# Mutations in a minibinder against a DUF3168 domain-containing protein

The target was a DUF3168 domain-containing protein from Actinomycetes.

Target sequence: MQFAAVRAAIADAARAVTLPAGAAQLTSTGYTPDSVSAPHFFVGEYTVTYDVTFGRGRDEAEFTCRILVGRQDDRAAQLILDAMLSGAGPASLKGAIEAARGAPGQPALGGLADDLHLARVQGYRWYEHAGTQYVGAELIIRVIGDGRT

Starting minibinder: SKERMIQILEFLIQIIRLLIDFIDSGEPRYNKKDLIELLDYIRENLKNSDDGKDFEKIYKRIKEIMEEYPDEREAYSKILEYLKEIYEEYKNQ

This is the structural model for those sequences.
Amino acid sequence: MQFAAVRAAIADAARAVTLPAGAAQLTSTGYTPDSVSAPHFFVGEYTVTYDVTFGRGRDEAEFTCRILVGRQDDRAAQLILDAMLSGAGPASLKGAIEAARGAPGQPALGGLADDLHLARVQGYRWYEHAGTQYVGAELIIRVIGDGRT
Amino acid sequence: SKERMIQILEFLIQIIRLLIDFIDSGEPRYNKKDLIELLDYIRENLKNSDDGKDFEKIYKRIKEIMEEYPDEREAYSKILEYLKEIYEEYKNQ
């Protein structure tokens, strides 16, 4: 699995959400950035389980991603975050990311993976990033793909 | 632009439905003040654009409805009706 390309593709999929702030549309990175301009989604640490099909050439990766929203209006930022963590709607991260899964029986992420899903959301709290506090959450994304690339 | 206003309206409709769902579940997490703070945030972000004028009308009407209907659930229901009407107007241009 081409992990750097997979991370970039997950970040690209997250940008499909539409937020009302116009010039403050969601930005995203396939890596942990030094600093952010909220709202920002990033793909952070990950673990790999090699050969989950016991020699049939498939690996599994679990990516811990983070969404950081606003910092000035705590209640407004939380309301935006709640909308982004909802299972449906134009702001839904689940909806946007899982749209990149493709149709059943088709490759995911434009062929970078066999499949992906948003496994869970956790860690709904304030996060300090580069000295600034944000409301945010962690999204756990699981990807299965080719163990030979 | 028309596309940006449609996106804002779709988002606000999602927000109002979320607020109603919190009330109907018996676990109201937010109140009218919290909604106003979100609307203020959006208004500030639009103040340097042509869409800011269109949003100002929506902002004022939402605040009027909140004043007219002291009950939050009823106010949110009326706001949802209003937003759906404006959304259809933009879609039909």

Every structure and binding outcome here was computed, and none was measured.

1. The first mutant changed binder arginine 4 to asparagine in helix 1 and glutamate 37 to alanine in helix 2. Predicted affinity increased. Arg4 had brushed target Gly22 and Ala23, whereas Asn4 brushed Ala21. Position 37 lost a faint contact with target Arg75 but stayed near Ala76, and binder Leu46 settled against target Gly22. These small shifts offered no clear explanation. Both mutations were carried forward as the running best.

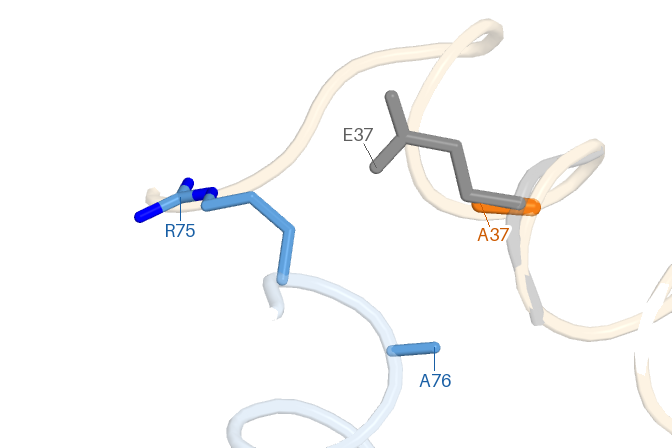
Glutamate 37 to alanine near target Arg75 and Ala76, with the old side chain gray, the new one orange and target residues blue. Each close-up shows one of several predicted models, with close polar atoms joined by dashes; the discussion ignores those that don't recur across predictions.

2. Changing tyrosine 30 to glycine in the binder's loop, with asparagine 45 to glutamine in helix 2, lowered predicted affinity sharply. Tyr30 had lain against target Arg75, Gln78, Leu79 and Asp82, hydrogen bonding to Asp82 and the backbone of Gln78 and Leu79. Glycine kept none of this, and binder Leu19 and Arg29 also lost contacts. Gln45 gave up a hydrogen bond to the target Gly22 backbone. The missing ring was probably the greater loss, though the mutations were not separated.

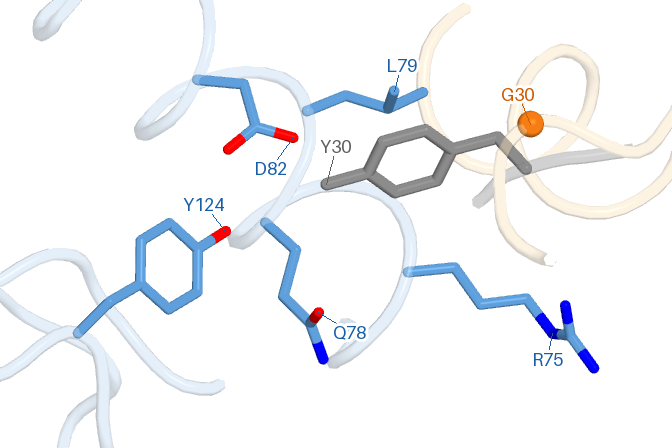
Tyrosine 30 to glycine, with target Arg75, Gln78, Leu79 and Asp82.

3. With isoleucine 8 to leucine in helix 1 and asparagine 45 to serine, predicted affinity was about the same, and the running best stood. Leucine rested on target Pro20, as its isomer had. Ser45 lost the hydrogen bond to target Gly22, and binder Tyr41 left target Ala23, suggesting that neither contact was essential.

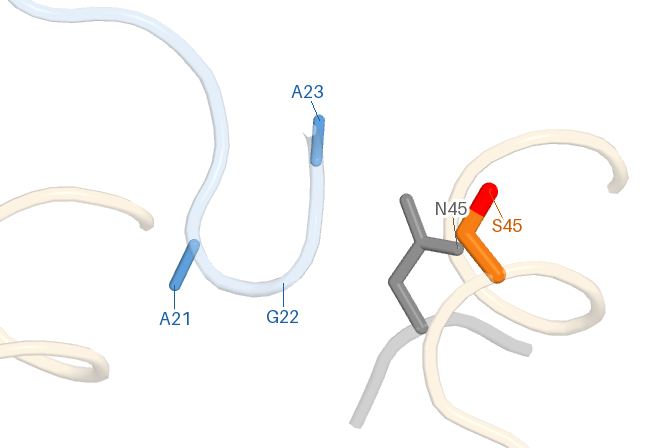
Asparagine 45 to serine, with target Ala21, Gly22 and Ala23.

4. Leucine 19 to alanine in helix 1, with arginine 29 to tryptophan in the loop, was predicted to impair binding severely. Binder Leu19 had covered target Leu79, while Arg29 had formed a salt bridge with target Asp82 and a backbone hydrogen bond to Arg75. No reliable complex emerged. The smaller hydrophobic side chain, the lost positive charge or both could have been responsible.

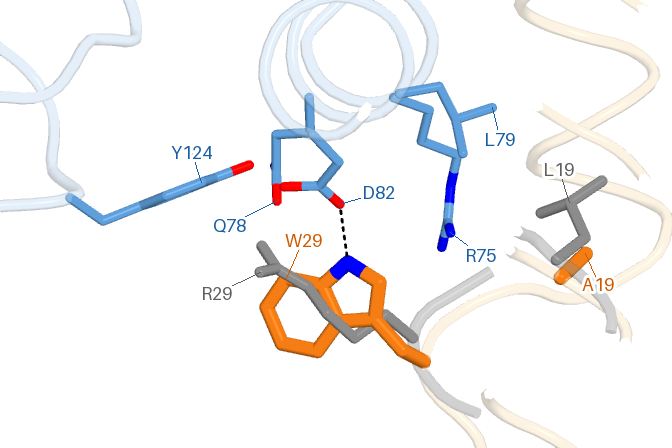
Arginine 29 to tryptophan and leucine 19 to alanine, with target Arg75, Leu79 and Asp82.

5. The mutant carrying glutamine 7 to tyrosine and isoleucine 15 to lysine, both in helix 1, was expected to be a much weaker binder. Gln7 had only grazed target Thr18, but Ile15 had packed against target Leu79. The mutant's placement was uncertain. Burying a charge against leucine is costly, which made lysine the likelier cause.

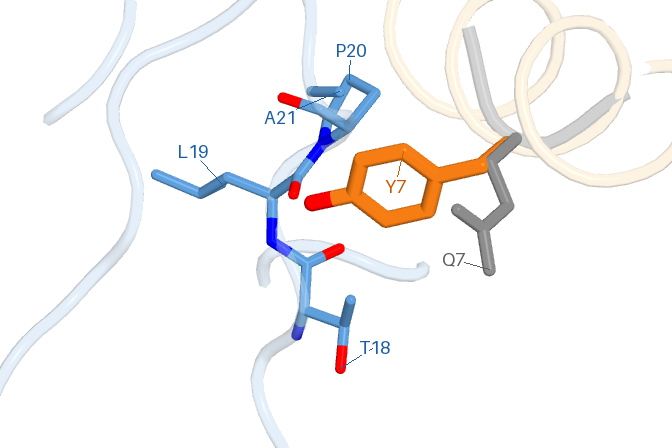
Glutamine 7 to tyrosine, laid onto the earlier design's pose, with target Thr18, Leu19, Pro20 and Ala21.

6. Tyrosine 30 to threonine, paired with isoleucine 42 to alanine in helix 2, proved far inferior by the score and gave no dependable binding mode. Ile42 had made only light contact with target Gly22. Threonine has a hydroxyl but lacks the reach and flat surface that Tyr30 had laid along target Arg75 to Asp82. Together with the glycine mutant, this pointed to a need for the ring.

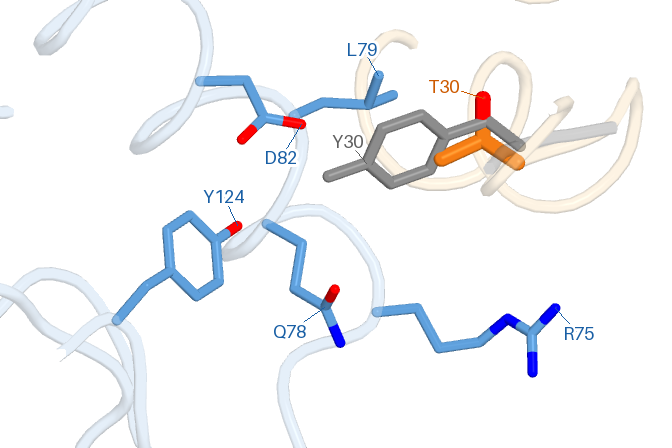
Tyrosine 30 to threonine, with target Arg75, Gln78, Leu79 and Asp82.

7. Next came glutamine 7 to arginine and, in helix 2, leucine 38 to arginine. Predicted affinity decreased steeply. Leu38 had nestled against target Ala76, Leu79 and Ile80, and the mutant could not be placed with confidence. That nonpolar patch offers arginine no counter-charge, a plausible cause, although replacing Gln7 beside target Thr18 may have contributed.

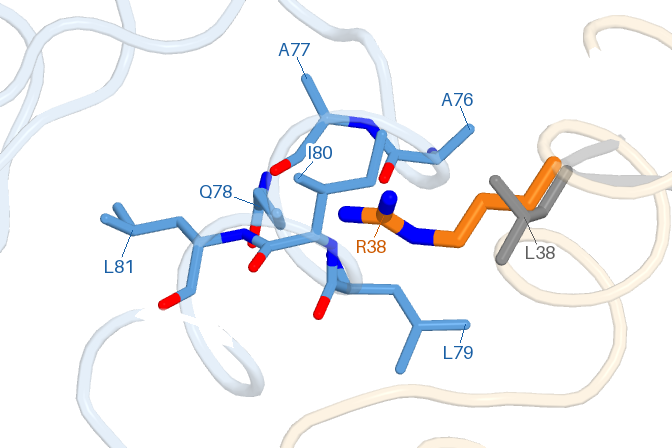
Leucine 38 to arginine, laid onto the earlier design's pose, with target Ala76, Leu79 and Ile80.

8. Glutamine 14 to serine in helix 1, with alanine 37 to isoleucine, was predicted to impair binding. Gln14 had hydrogen bonded to the backbone of target Ala83, Ala88 and Ala91 while lying against Gly89 and Pro90. The shorter serine retained only Pro90. Ile37 skimmed target Ala76 just as alanine had, so the visible loss was at position 14.

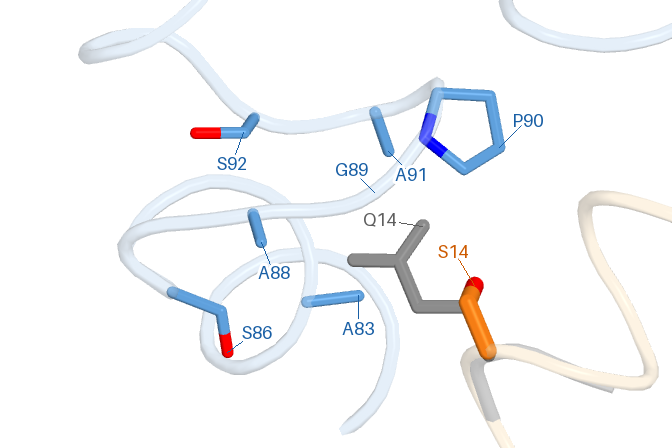
Glutamine 14 to serine, with target Ala83, Ala88, Gly89, Pro90 and Ala91.

9. Predicted affinity was also lower when glutamate 10 to alanine, in helix 1, accompanied glutamine 14 to serine. Position 10 stayed at the fringe of target Pro90. Ser14 made only a glancing contact with that proline and lacked glutamine's hydrogen bonds, which may have accounted for the decrease.

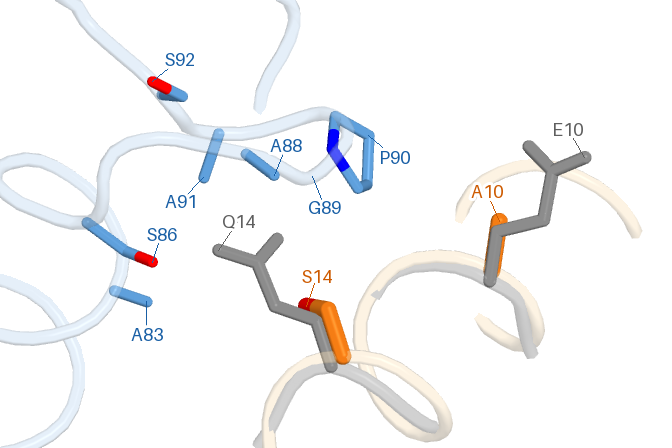
Glutamine 14 to serine and glutamate 10 to alanine, with target Ala83, Ala88, Pro90 and Ala91.

10. Two helix 1 mutations, phenylalanine 11 to methionine and isoleucine 15 to leucine, gave a mutant expected to be a weaker binder. Phe11 had packed on target Leu19, Pro20 and Ala91, and methionine traded the Leu19 contact for Ala83. Leu15 kept target Leu79 and also reached Ala83. Meanwhile, binder Leu18 lost target Ala83, and binder Leu19 and Leu38 lost Leu79. Shape apparently mattered as well as hydrophobicity.

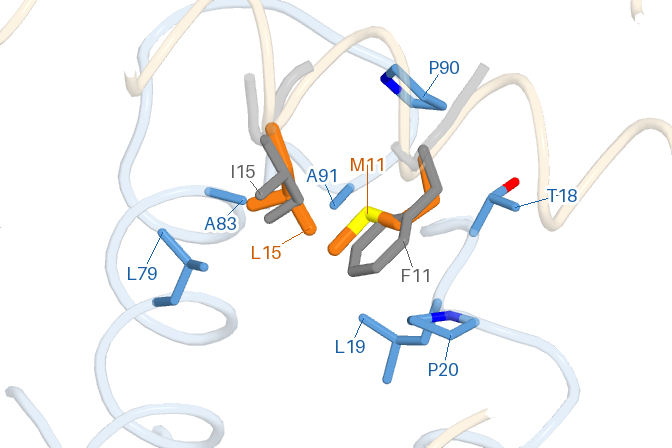
Phenylalanine 11 to methionine and isoleucine 15 to leucine, with target Leu19, Pro20, Leu79, Ala83 and Ala91.

11. Combining phenylalanine 11 to methionine with asparagine 45 to glutamine caused a large decrease in predicted affinity. No trustworthy complex remained to show what replaced the ring on target Pro20 or the hydrogen bond to Gly22. Flexible methionine may fit less snugly than a flat ring, but each mutation had already appeared in an inferior mutant, so neither could be singled out.

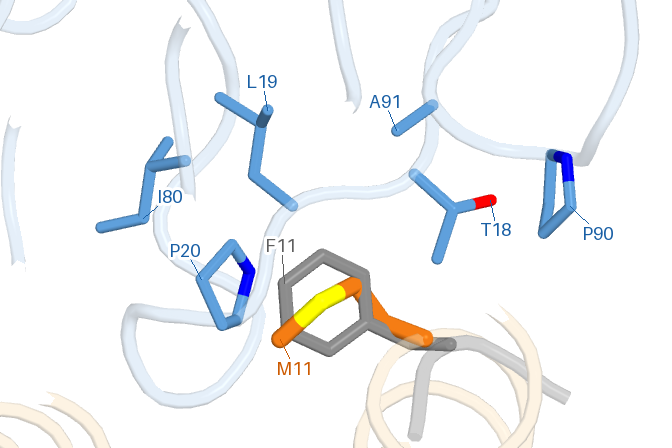
Phenylalanine 11 to methionine, with target Leu19, Pro20 and Ala91.

12. Asparagine 4 to glutamine and leucine 19 to glutamate, both in helix 1, were predicted to impair binding greatly. The binder's position became uncertain. Asn4 had been peripheral, just reaching target Ala21, so the more probable cause was a carboxylate where leucine had met target Leu79, near the acidic Asp82.

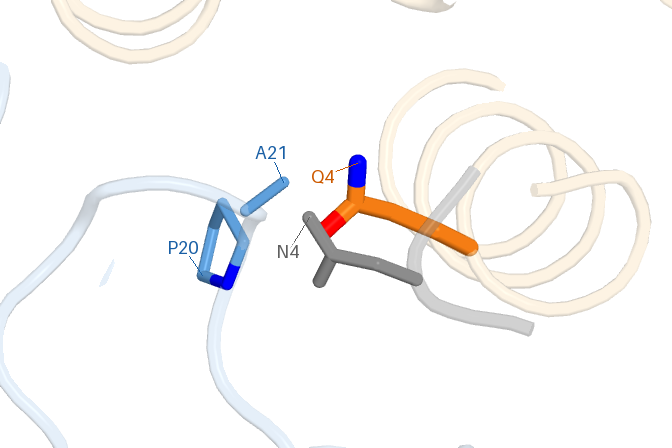
Asparagine 4 to glutamine, with target Pro20 and Ala21.

13. With isoleucine 8 to threonine and glutamate 10 to alanine, predicted affinity increased. Thr8 preserved the packing on target Pro20 and added a hydrogen bond to the Ala21 backbone. Binder Gln7 gained one to the backbone of target Leu19, while binder Leu46 left Gly22. Ala10 remained marginal at target Pro90. Threonine's methyl and hydroxyl plausibly suited a proline beside exposed backbone, though its effect was not isolated. This mutant became the running best, retaining both mutations.

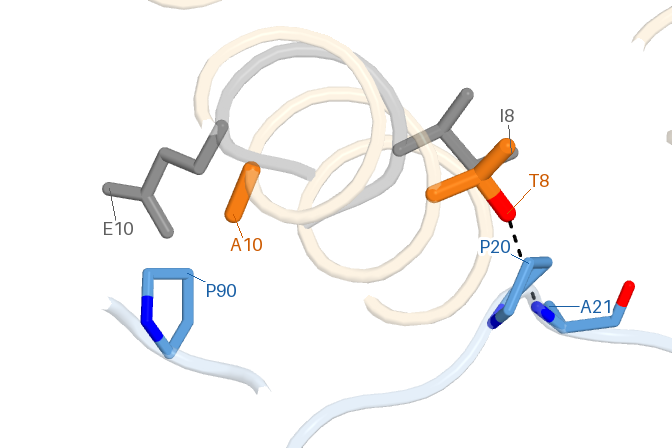
Isoleucine 8 to threonine and glutamate 10 to alanine, with target Pro20, Ala21 and Pro90.

14. Glutamine 14 to serine, with lysine 60 to asparagine in helix 3, was inferior by the score to the new running best. Neither residue at position 60 engaged the target consistently. Ser14 kept target Pro90 but lost the hydrogen bonds to Ala83, Ala88 and Ala91, making it the more obvious suspect.

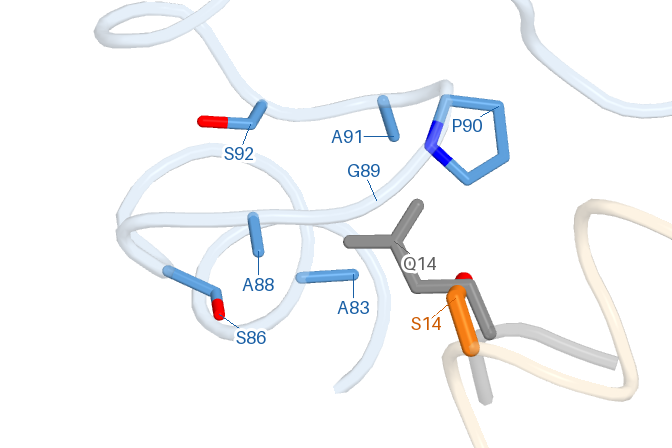
Glutamine 14 to serine, with target Ala83, Ala88, Pro90 and Ala91.

15. Glutamine 14 to serine and isoleucine 15 to valine left predicted affinity essentially unchanged, and were not kept. Ser14 merely brushed target Gly89 and Pro90, and the smaller Val15 sat loosely by Leu79 and Ala83. Binder Arg29 and Tyr30 lost hydrogen bonds to target Tyr124 and the Leu79 backbone, respectively. New packing of binder Phe11 on target Ile80 may have compensated.

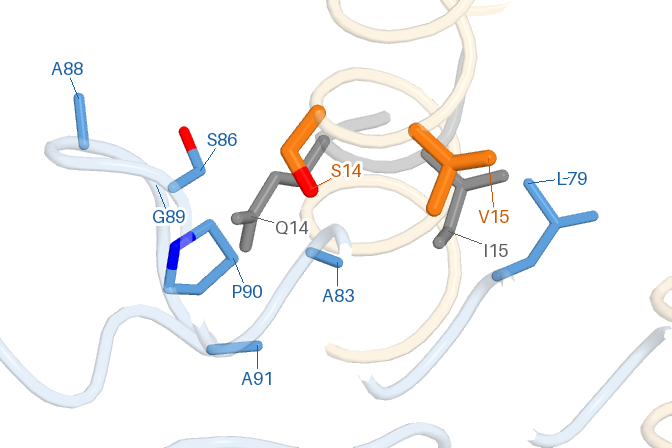
Glutamine 14 to serine and isoleucine 15 to valine, with target Leu79, Ala83, Gly89 and Pro90.

16. Glutamine 14 to serine, with serine 25 to lysine in helix 1, was roughly level with the running best by the score and was not adopted. Position 25 had no lasting target contact before or after. Ser14 held only target Pro90, and Arg29 and Tyr30 shed the same hydrogen bonds as in the previous mutant. The contacts did not explain this tolerance, but it suggested that Gln14 was helpful rather than indispensable.

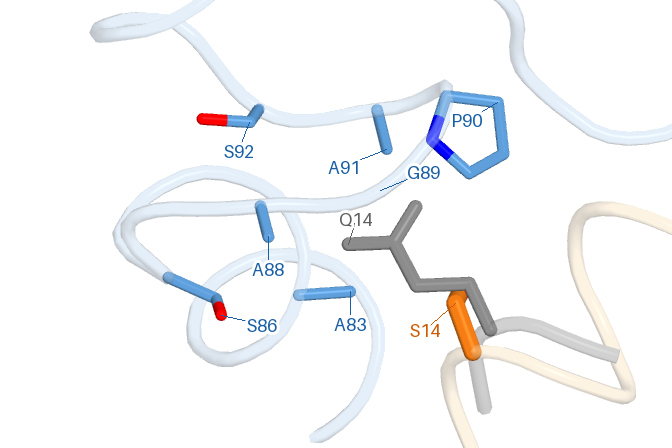
Glutamine 14 to serine, with target Ala83, Ala88, Pro90 and Ala91.

The best design overall was mutant 13, carrying arginine 4 to asparagine, isoleucine 8 to threonine, glutamate 10 to alanine and glutamate 37 to alanine. Its predicted affinity was far higher than the starting design's, and its interface was modelled confidently.

Final minibinder: SKENMIQTLAFLIQIIRLLIDFIDSGEPRYNKKDLIALLDYIRENLKNSDDGKDFEKIYKRIKEIMEEYPDEREAYSKILEYLKEIYEEYKNQ

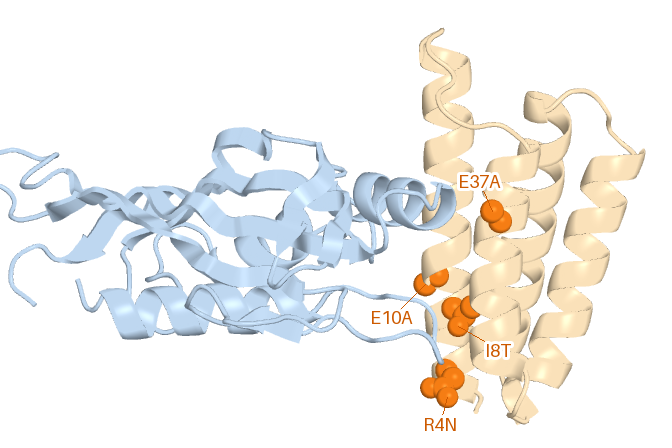
The whole final complex, with the target pale blue, the binder pale orange and side chains that differ from the start as orange spheres.

The predictions favored a binder that covered target Leu79 and its neighbors with well-fitted aliphatic side chains: Ile15, Leu19 and Leu38. Beside them, binder Tyr30 supplied a hydrogen-bonding ring, while Arg29 and the unmutated Asp34 complemented target Asp82 and Arg75. At the target's Pro20 loop, the preferred combination was aromatic Phe11 with Thr8 and Gln7 reaching the backbone. Binder Gln14, long enough to bond to the backbone around target Ala88, was the safer choice over serine.

Since mutations came in pairs, these individual preferences remained inferences. The predictions argued against charges at binder positions 15, 19 or 38, small residues at 30, methionine at 11 and glutamine at 45.